# Changing a minibinder against a Paraglaciecola DUF6166 domain-containing protein

Target sequence: MKILLRKVEGANVALVKQDELSIPEILPTRYDLFQYRGGFSWGYKGSGVKNLGYAIAARMLEDEADISVTAMNLVENILSNLDGEREHTLSHATLKDAILQA

Starting binder, 90 residues: GEEEEEEEEIEKILLFIAAVEVLFGQLEAETDPERFRKRVKRLRRVIRKSPPKYRAEYRKDLREMIKELRKKHGFEVSEEEEEEEEEEEQ

Here is the predicted structure of the unmutated complex.
């Protein structure tokens, strides 16, 4: 699984590619988990980055009890440290390492 | 190869769909009249670049959201300009 962070027409968007043979999917915002309508961000600590963290955590986990902790670990350990002006591709291994460092 | 080009084209389509969703969300949350006007113009431009089969539905959604936001917040968007553009593009 990979998360594709892209910049399109001034919008920050995310896709998920489950494996090399899968068709990319839109990573949905999880307004039910984190009520922020400003979209996704990366490269700083704020609501847009937390929004992205929740969306990624929800895709990786089935158990909602762990999603908030996982989302904050993703924010602290990788998402806030990315260059906010660039596109990125986050591998499953990178995401898993960021979660486990907490 | 042809498979890589097809996947790249699918990715581009999904990126535009996702961008339209983000821009609609930002428009819905907008509270400043000047930024509202700028967001509407930007969203119309992005919709024009989107896959053709989604354009009509996106334009309809935009018109409905503009009407709702005018009623909710009193935003000003020229109704004549909005109607004229939609007629030309239908």
């Amino acid at each position: 699984m990979k998360i594709l962070l892209r910049k399109v027409e001034g919008a920050n968007v995310a896709l998920v590619k489950q494996d090399e043979l899968s068709i990319p999917e839109i990573l949905p915002t999880r307004y039910d988990l984190f009520q922020y309508r400003g979209g996704f961000s990366w490269g700083y600590k704020g609501s847009g980055v937390k929004n992205l963290g929740y969306a990624i955590a929800a895709r990786m986990l089935e158990d909602e009890a762990d999603i908030s902790v996982t989302a904050m670990n993703l924010v602290e350990n990788i998402l806030s440290n990315l260059d906010g002006e660039r596109e990125h591709t986050l591998s499953h291994a990178t995401l898993k390492d960021a979660i486990l460092q907490a | 190869g042809e498979e890589e080009e097809e996947e790249e084209e699918i990715e581009k389509i999904l990126l535009f769909i996702a961008a339209v969703e983000v821009l609609f969300g930002q428009l819905e949350a907008e509270t400043d009249p000047e930024r509202f006007r700028k967001r509407v113009k930007r969203l119309r431009r992005v919709i024009r670049k989107s896959p053709p089969k989604y354009r009509a539905e996106y334009r309809k959604d935009l018109r409905e959201m503009i009407k709702e936001l005018r009623k909710k917040h009193g935003f000003e968007v020229s109704e004549e300009e909005e109607e004229e553009e939609e007629e030309e593009e239908q």

The site on this DUF6166 domain-containing protein comprises strand residues R6, V8, A11, N12, V13, L15 and K17, and loop residues E9, G10, I23 to I26 and R37 to G39. The binder lays helix 1 across it, while helix 2 meets the loop at target E9.

All structures and binding outcomes here are computed, not measured. Each mutant is compared with the parent sequence, meaning the best design up to that point.

## E7R + E11Y

In binder helix 1, E7 and E11 form salt bridges with target K17 and R6, respectively. Predicted binding after E7R + E11Y is on par with that of the parent sequence, which is retained. R7 only grazes target L21, while Y11 lies against target L4 and P24 and hydrogen-bonds to R6. The tyrosine's contacts may offset the lost charge pairs.

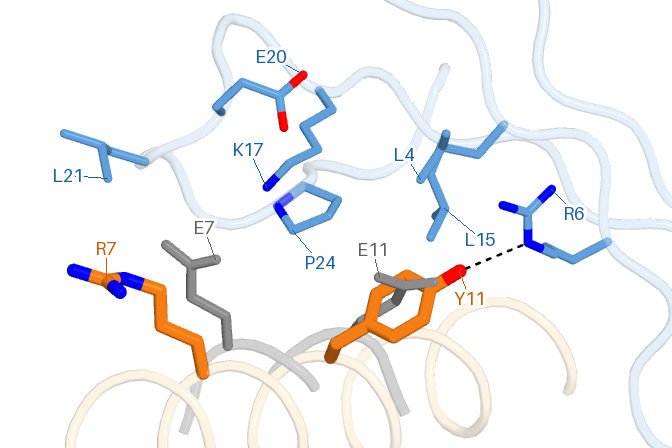
E7R + E11Y near target L4, R6, K17, L21 and P24, with old side chains gray, new ones orange and target residues blue. Here and below, any dashes link polar atoms that lie close in one sampled model; the text goes by what most predictions agree on, which may be fewer bonds.

## V22T

Binder V22, in helix 1, rests against target A11. V22T swaps one methyl group for a hydroxyl, and predicted binding improves greatly. The mutant becomes the parent sequence. T22 still touches target A11, and binder Q26 settles against target G38. A similarly shaped but more polar side chain may suit this edge of the site, though the contacts do not explain so large a gain.

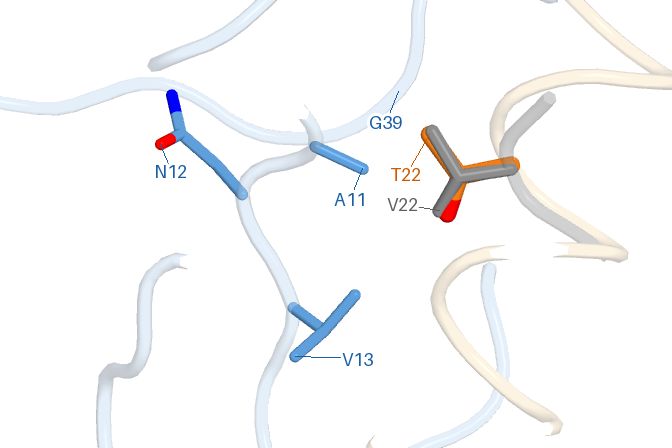
V22T with target A11, N12, V13 and G39.

## Q26R + E28Q

Near the end of helix 1, binder Q26 touches target G38 and hydrogen-bonds to its backbone, and binder E28 pairs with target R37. In the Q26R + E28Q mutant, modelled recognition of the target is improved, and both changes are carried forward.

R26 hydrogen-bonds to the backbone of target G10 as well as G38, and its own backbone bonds to that of target R37. Q28 lies along target R37, with a hydrogen bond replacing the salt bridge. Arginine's reach and hydrogen-bond donors plausibly suit these exposed glycine backbones, but neither change is tested alone.

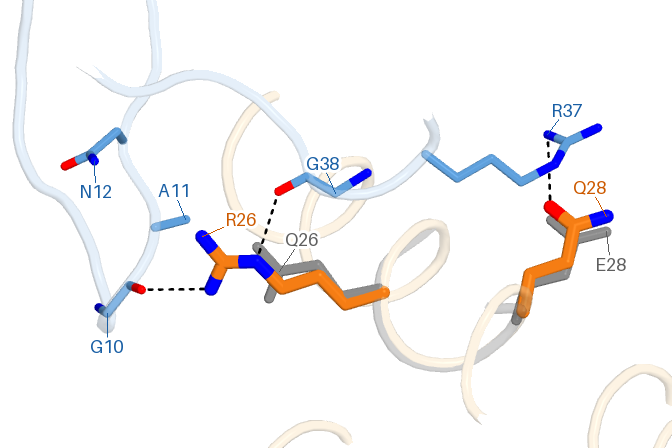
Q26R + E28Q with target G10, R37 and G38.

## F16Y

Binder F16, in helix 1, leans on target E9. Carrying F16Y, the binder is expected to attach about as firmly as before, and the parent sequence stays. Y16 touches target V8 and E9 and hydrogen-bonds to E9, which binder K49 also approaches more closely. The new bond may do little more than replace bonds to water.

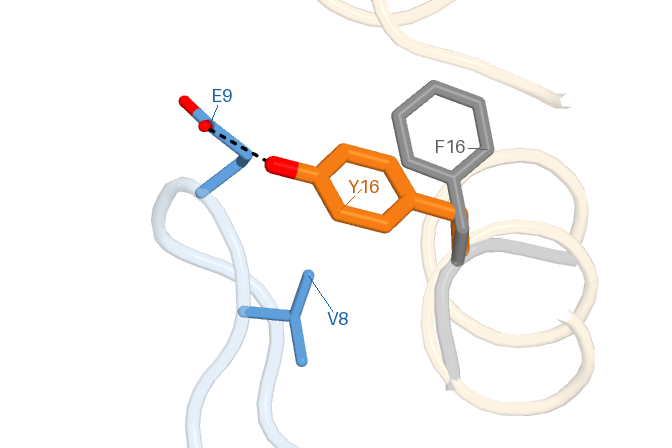
F16Y with target V8 and E9.

## G25N + R26Q

In helix 1, binder G25 just brushes target R37, while R26 bonds to the backbone of target G10, R37 and G38. G25N + R26Q is predicted to bind more loosely than the parent sequence and is dropped. N25 hydrogen-bonds to target Y31 and R37, but Q26 holds only G38. Losing arginine's link between the loops may be the cost, or replacing the glycine may be.

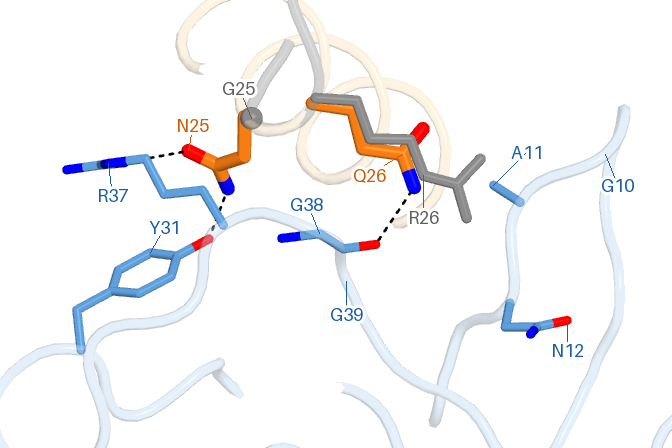
G25N + R26Q with target G10, Y31, R37 and G38.

## E7A + L14M + I17L + R42Q

In helix 1, binder E7 pairs with target K17, L14 fits against target L15, P24 and I26, and I17 touches target I26. Binder R42, in helix 2, bonds to the backbone of target E9. With these four changes installed, the design is an inferior binder in the model and is set aside.

Q42 keeps the backbone bond. However, A7 loses the salt bridge, M14 retains only target L15, and L17 hardly reaches target I26. Thinner hydrophobic coverage is a plausible cause, though no single change can be blamed.

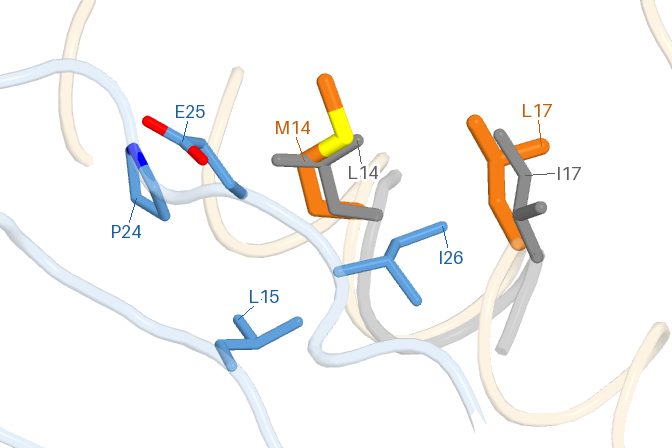
L14M and I17L with target L15, P24 and I26.

## E11N

In the current parent sequence, binder E11 lies against target L15. Predicted binding after E11N is far worse, so glutamate stays. N11 loses that contact and only skims target P24. The tyrosine tolerated here earlier offers ample nonpolar surface, and glutamate offers some along its stem. Asparagine may be too short and polar to do the same.

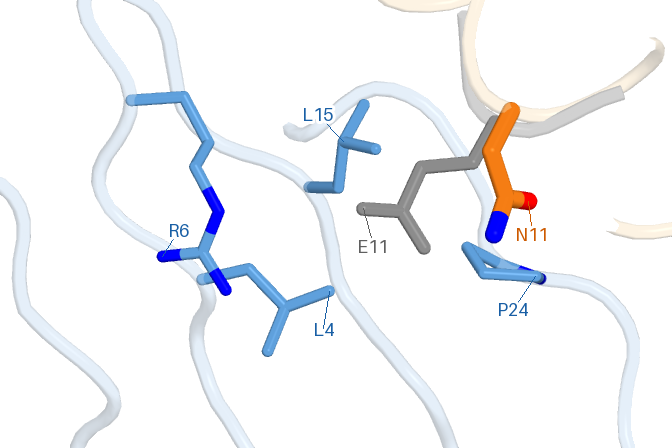
E11N with target L4, R6, L15 and P24.

## L23F + R26E

In helix 1, binder L23 makes marginal contact with target E9, and R26 bridges the loops at target G10 and G38. With L23F + R26E, computed binding worsens and the mutant is discarded. F23 spreads over target E9, G10 and A11, but E26 merely touches G38, and binder R42 loses its backbone bond to target E9. A carboxylate cannot donate hydrogen bonds as arginine does, which may outweigh the ring's added contact.

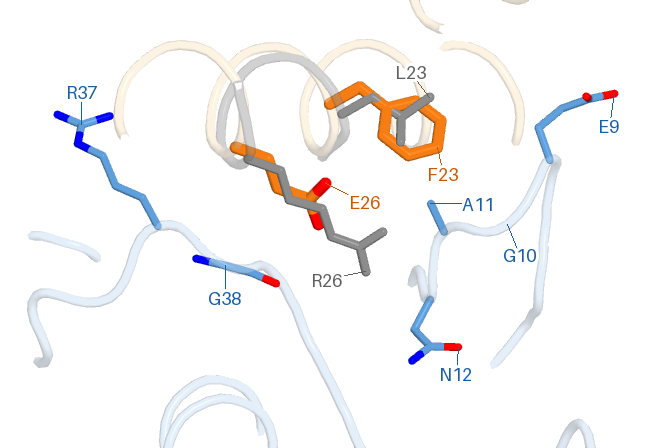
L23F + R26E with target E9, G10, A11, R37 and G38.

## L15Y

Binder L15, midway along helix 1, sits on target strand residues R6, V8 and L15. In the L15Y mutant, predicted recognition is much poorer, so leucine is kept. Y15 touches the same residues and adds a hydrogen bond to target R6, but the salt bridge from binder E7 to target K17 disappears. The bulkier ring probably shifts the helix on the strands.

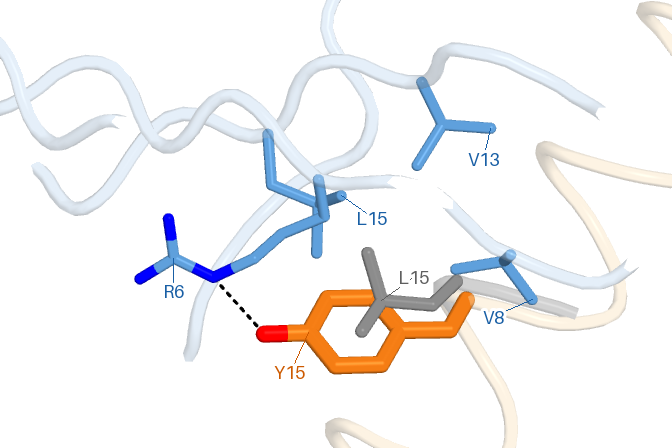
L15Y with target R6, V8, V13 and L15.

## I17L + A19V + Q28E + E86A

In helix 1, binder I17 touches target I26, A19 touches target V8, and Q28 hydrogen-bonds to target R37. Binder E86, in helix 4, has no lasting contact with the target. Carrying all four changes, the binder is expected to attach far less firmly, and none is kept.

V19 still meets target V8, E28 restores the salt bridge to target R37, and A86 stays out of the interface. L17 draws back from target I26, binder T22 leaves target A11, and binder R26 releases target G10. The larger valine may prop the helix up, but it is not tested alone.

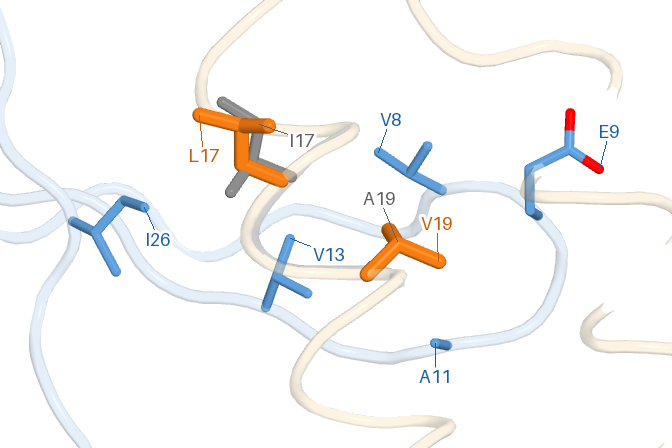
I17L and A19V with target V8, A11, V13 and I26.

## L14M + A18S + V46T + K49Q

In helix 1, binder L14 covers target L15, P24 and I26, and A18 nestles against target V13 and I26. From helix 2, binder V46 touches target E9 and K49 forms a salt bridge with it. The mutant is predicted to bind far more loosely, so the parent sequence stands.

S18 and T46 keep their contacts, M14 loses target P24, and Q49 scarcely reaches target E9. A hydroxyl on a hydrophobic patch and a missing charge pair could both contribute.

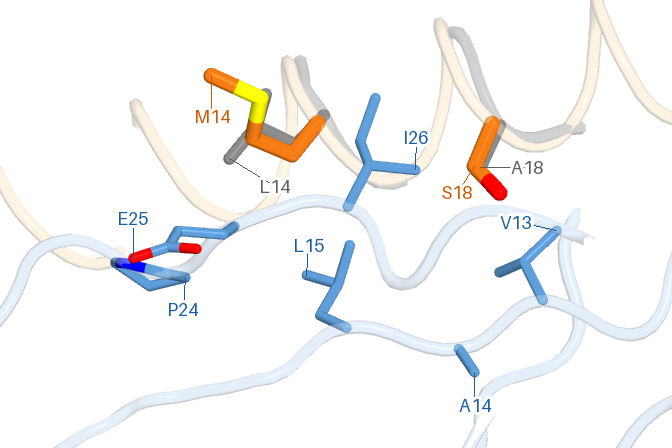
L14M and A18S with target V13, L15, P24 and I26.

## E11V

Binder E11 rests on target L15. With E11V installed, the design is a roughly equivalent binder in the model, and the change is not adopted here. V11 sits against target P24, which binder L14 gives up, and binder I10 gains target I23. Set beside E11N, this suggests that a short side chain is acceptable if it is nonpolar.

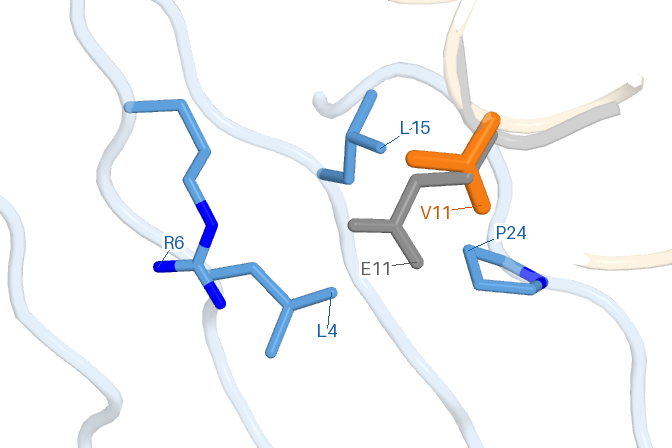
E11V with target L4, R6, L15 and P24.

## A18L

Binder A18 points its methyl group at target V13 and I26. Predicted binding after A18L is far worse, and alanine stays. The model finds no reliable placement for this mutant, so its contacts cannot be read. Most likely the helix lies too close to the target here to admit a leucine.

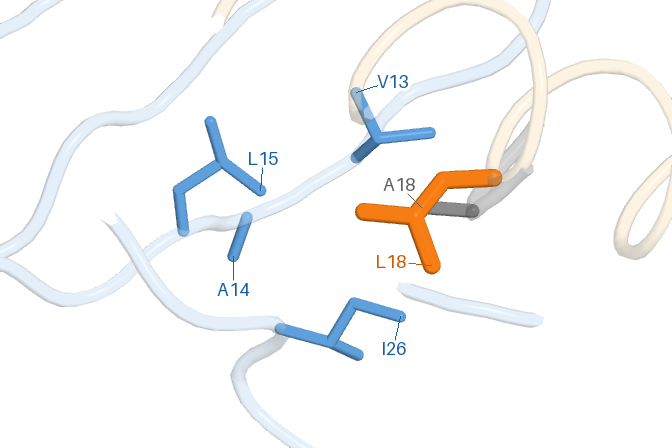
A18L with target V13, A14, L15 and I26.

## R42F + M65R

Binder R42 hydrogen-bonds to the backbone of target E9, while M65, in helix 3, makes no regular contact with the target. With R42F + M65R, modelled binding worsens and both changes are dropped. F42 only grazes target E9, binder F16 loses its contact there, and R65 remains outside the interface. Phenylalanine's lack of a side-chain donor is a likely cause, though M65R could act through the binder's fold.

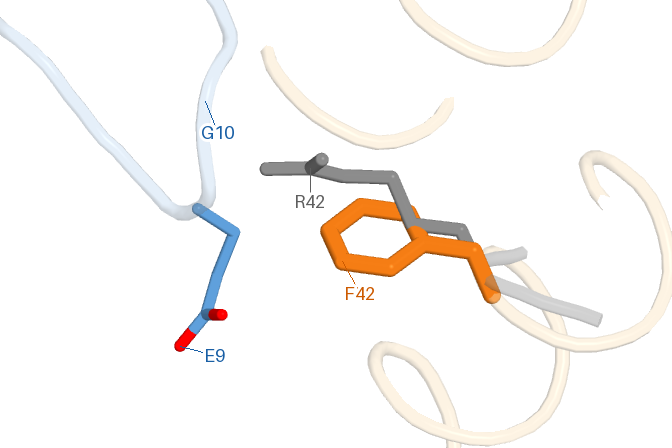
R42F with target E9 and G10.

## G25E

Binder G25 sits just within reach of target R37. In the G25E mutant, computed recognition is far poorer, so glycine is retained. E25 touches and hydrogen-bonds to target Y31, but binder R26 and Q28 lose their hydrogen bonds to target R37. As in the G25N-containing mutant, reaching target Y31 accompanies a weaker grip on the neighboring loop. A side chain here may crowd that region.

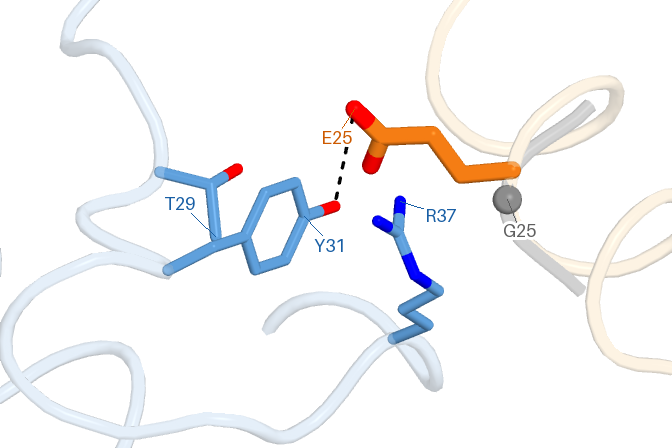
G25E with target T29, Y31 and R37.

## E11Y + L14W + Q28Y + V46R

Binder E11 touches target L15, L14 covers target L15, P24 and I26, Q28 bonds to target R37, and V46 meets target E9. Carrying these four changes, the binder is expected to attach much less firmly, and the parent sequence is unchanged. No dependable bound arrangement emerges. E11Y was tolerated alongside E7R, so suspicion falls more on the other enlargements, especially tryptophan in the closely fitted position 14.

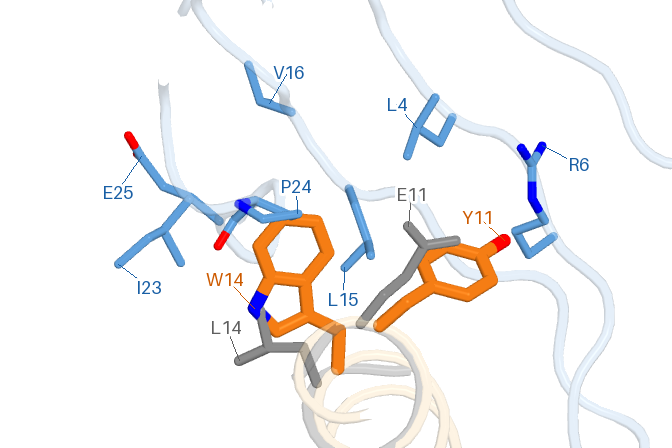
E11Y and L14W, laid onto the parent sequence's pose, with target L4, R6, L15, I23 and P24.

## K49R

Binder K49, in helix 2, forms a salt bridge with target E9. In predicted binding, K49R is essentially indistinguishable from the parent sequence, so lysine stays. R49 makes the same bridge, suggesting that either positive side chain serves.

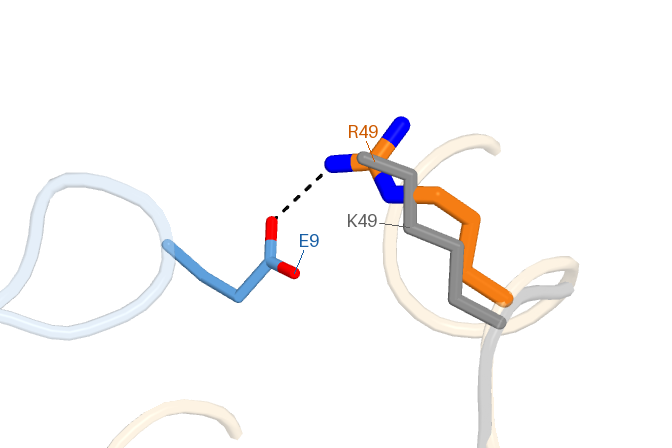
K49R with target E9.

## E11V + R42K + Y58N + S78T

Binder E11 touches target L15, and R42 bonds to the backbone of target E9. Binder Y58, in helix 3, and S78, in a loop, have no persistent target contacts. With these changes installed, the design is predicted to be a superior binder and becomes the parent sequence.

V11 meets target P24, binder I10 gains target I23, and K42 preserves the backbone bond, while binder F16 leaves target E9. N58 and T78 stay out of the interface. Since E11V alone was neutral, the contacts do not explain the gain, which may involve the other changes or their combination.

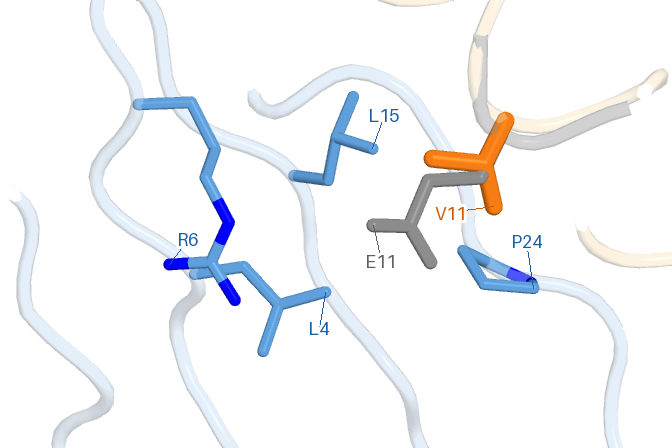
E11V with target L4, R6, L15 and P24.

## The resulting design

Best sequence: GEEEEEEEEIVKILLFIAAVETLFGRLQAETDPERFRKRVKKLRRVIRKSPPKYRAENRKDLREMIKELRKKHGFEVTEEEEEEEEEEEQ

It carries E11V + V22T + Q26R + E28Q + R42K + Y58N + S78T. Its predicted binding is far better than that of the starting binder, and the interface is modelled with confidence.

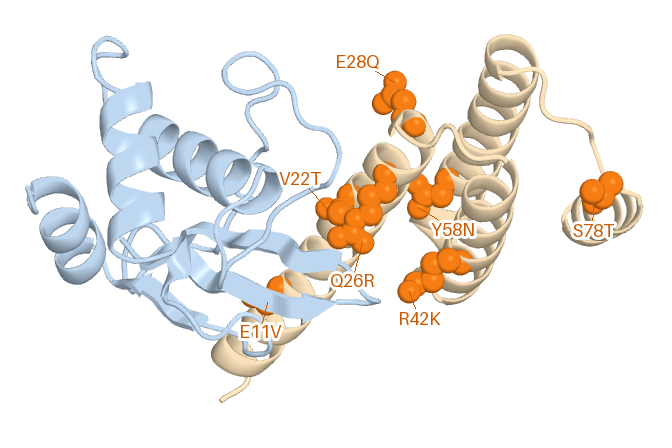
The final complex, with the target pale blue, the binder pale orange and side chains that differ from the start as orange spheres.

## What this target wants from a binder

The predictions favor a close-fitting hydrophobic face on helix 1. Binder L14, L15, I17, A18 and A19 cover target V8, V13, L15 and I26. Enlarging position 15 or 18 is heavily penalized, and changes at 14, 17 and 19, tested only in combinations, bring no benefit. Position 11 accepts valine, glutamate or apparently tyrosine, but not asparagine.

Toward the target's loops, the predictions favor polar side chains. Threonine at binder position 22, beside target A11, gives the clearest gain. Arginine at 26 reaches the backbone of target G10 and G38, paired with glutamine at 28 against target R37, and position 25 is best left as glycine. At target E9, the favored binder offers a hydrogen-bond donor at 42, valine at 46 and a positive charge at 49. It also keeps E7 opposite target K17, although that pair appears replaceable.

The changes to avoid are those that add bulk to the central face or remove the donors facing the loops. In these models, a new hydrogen bond does not pay for disturbing the existing fit.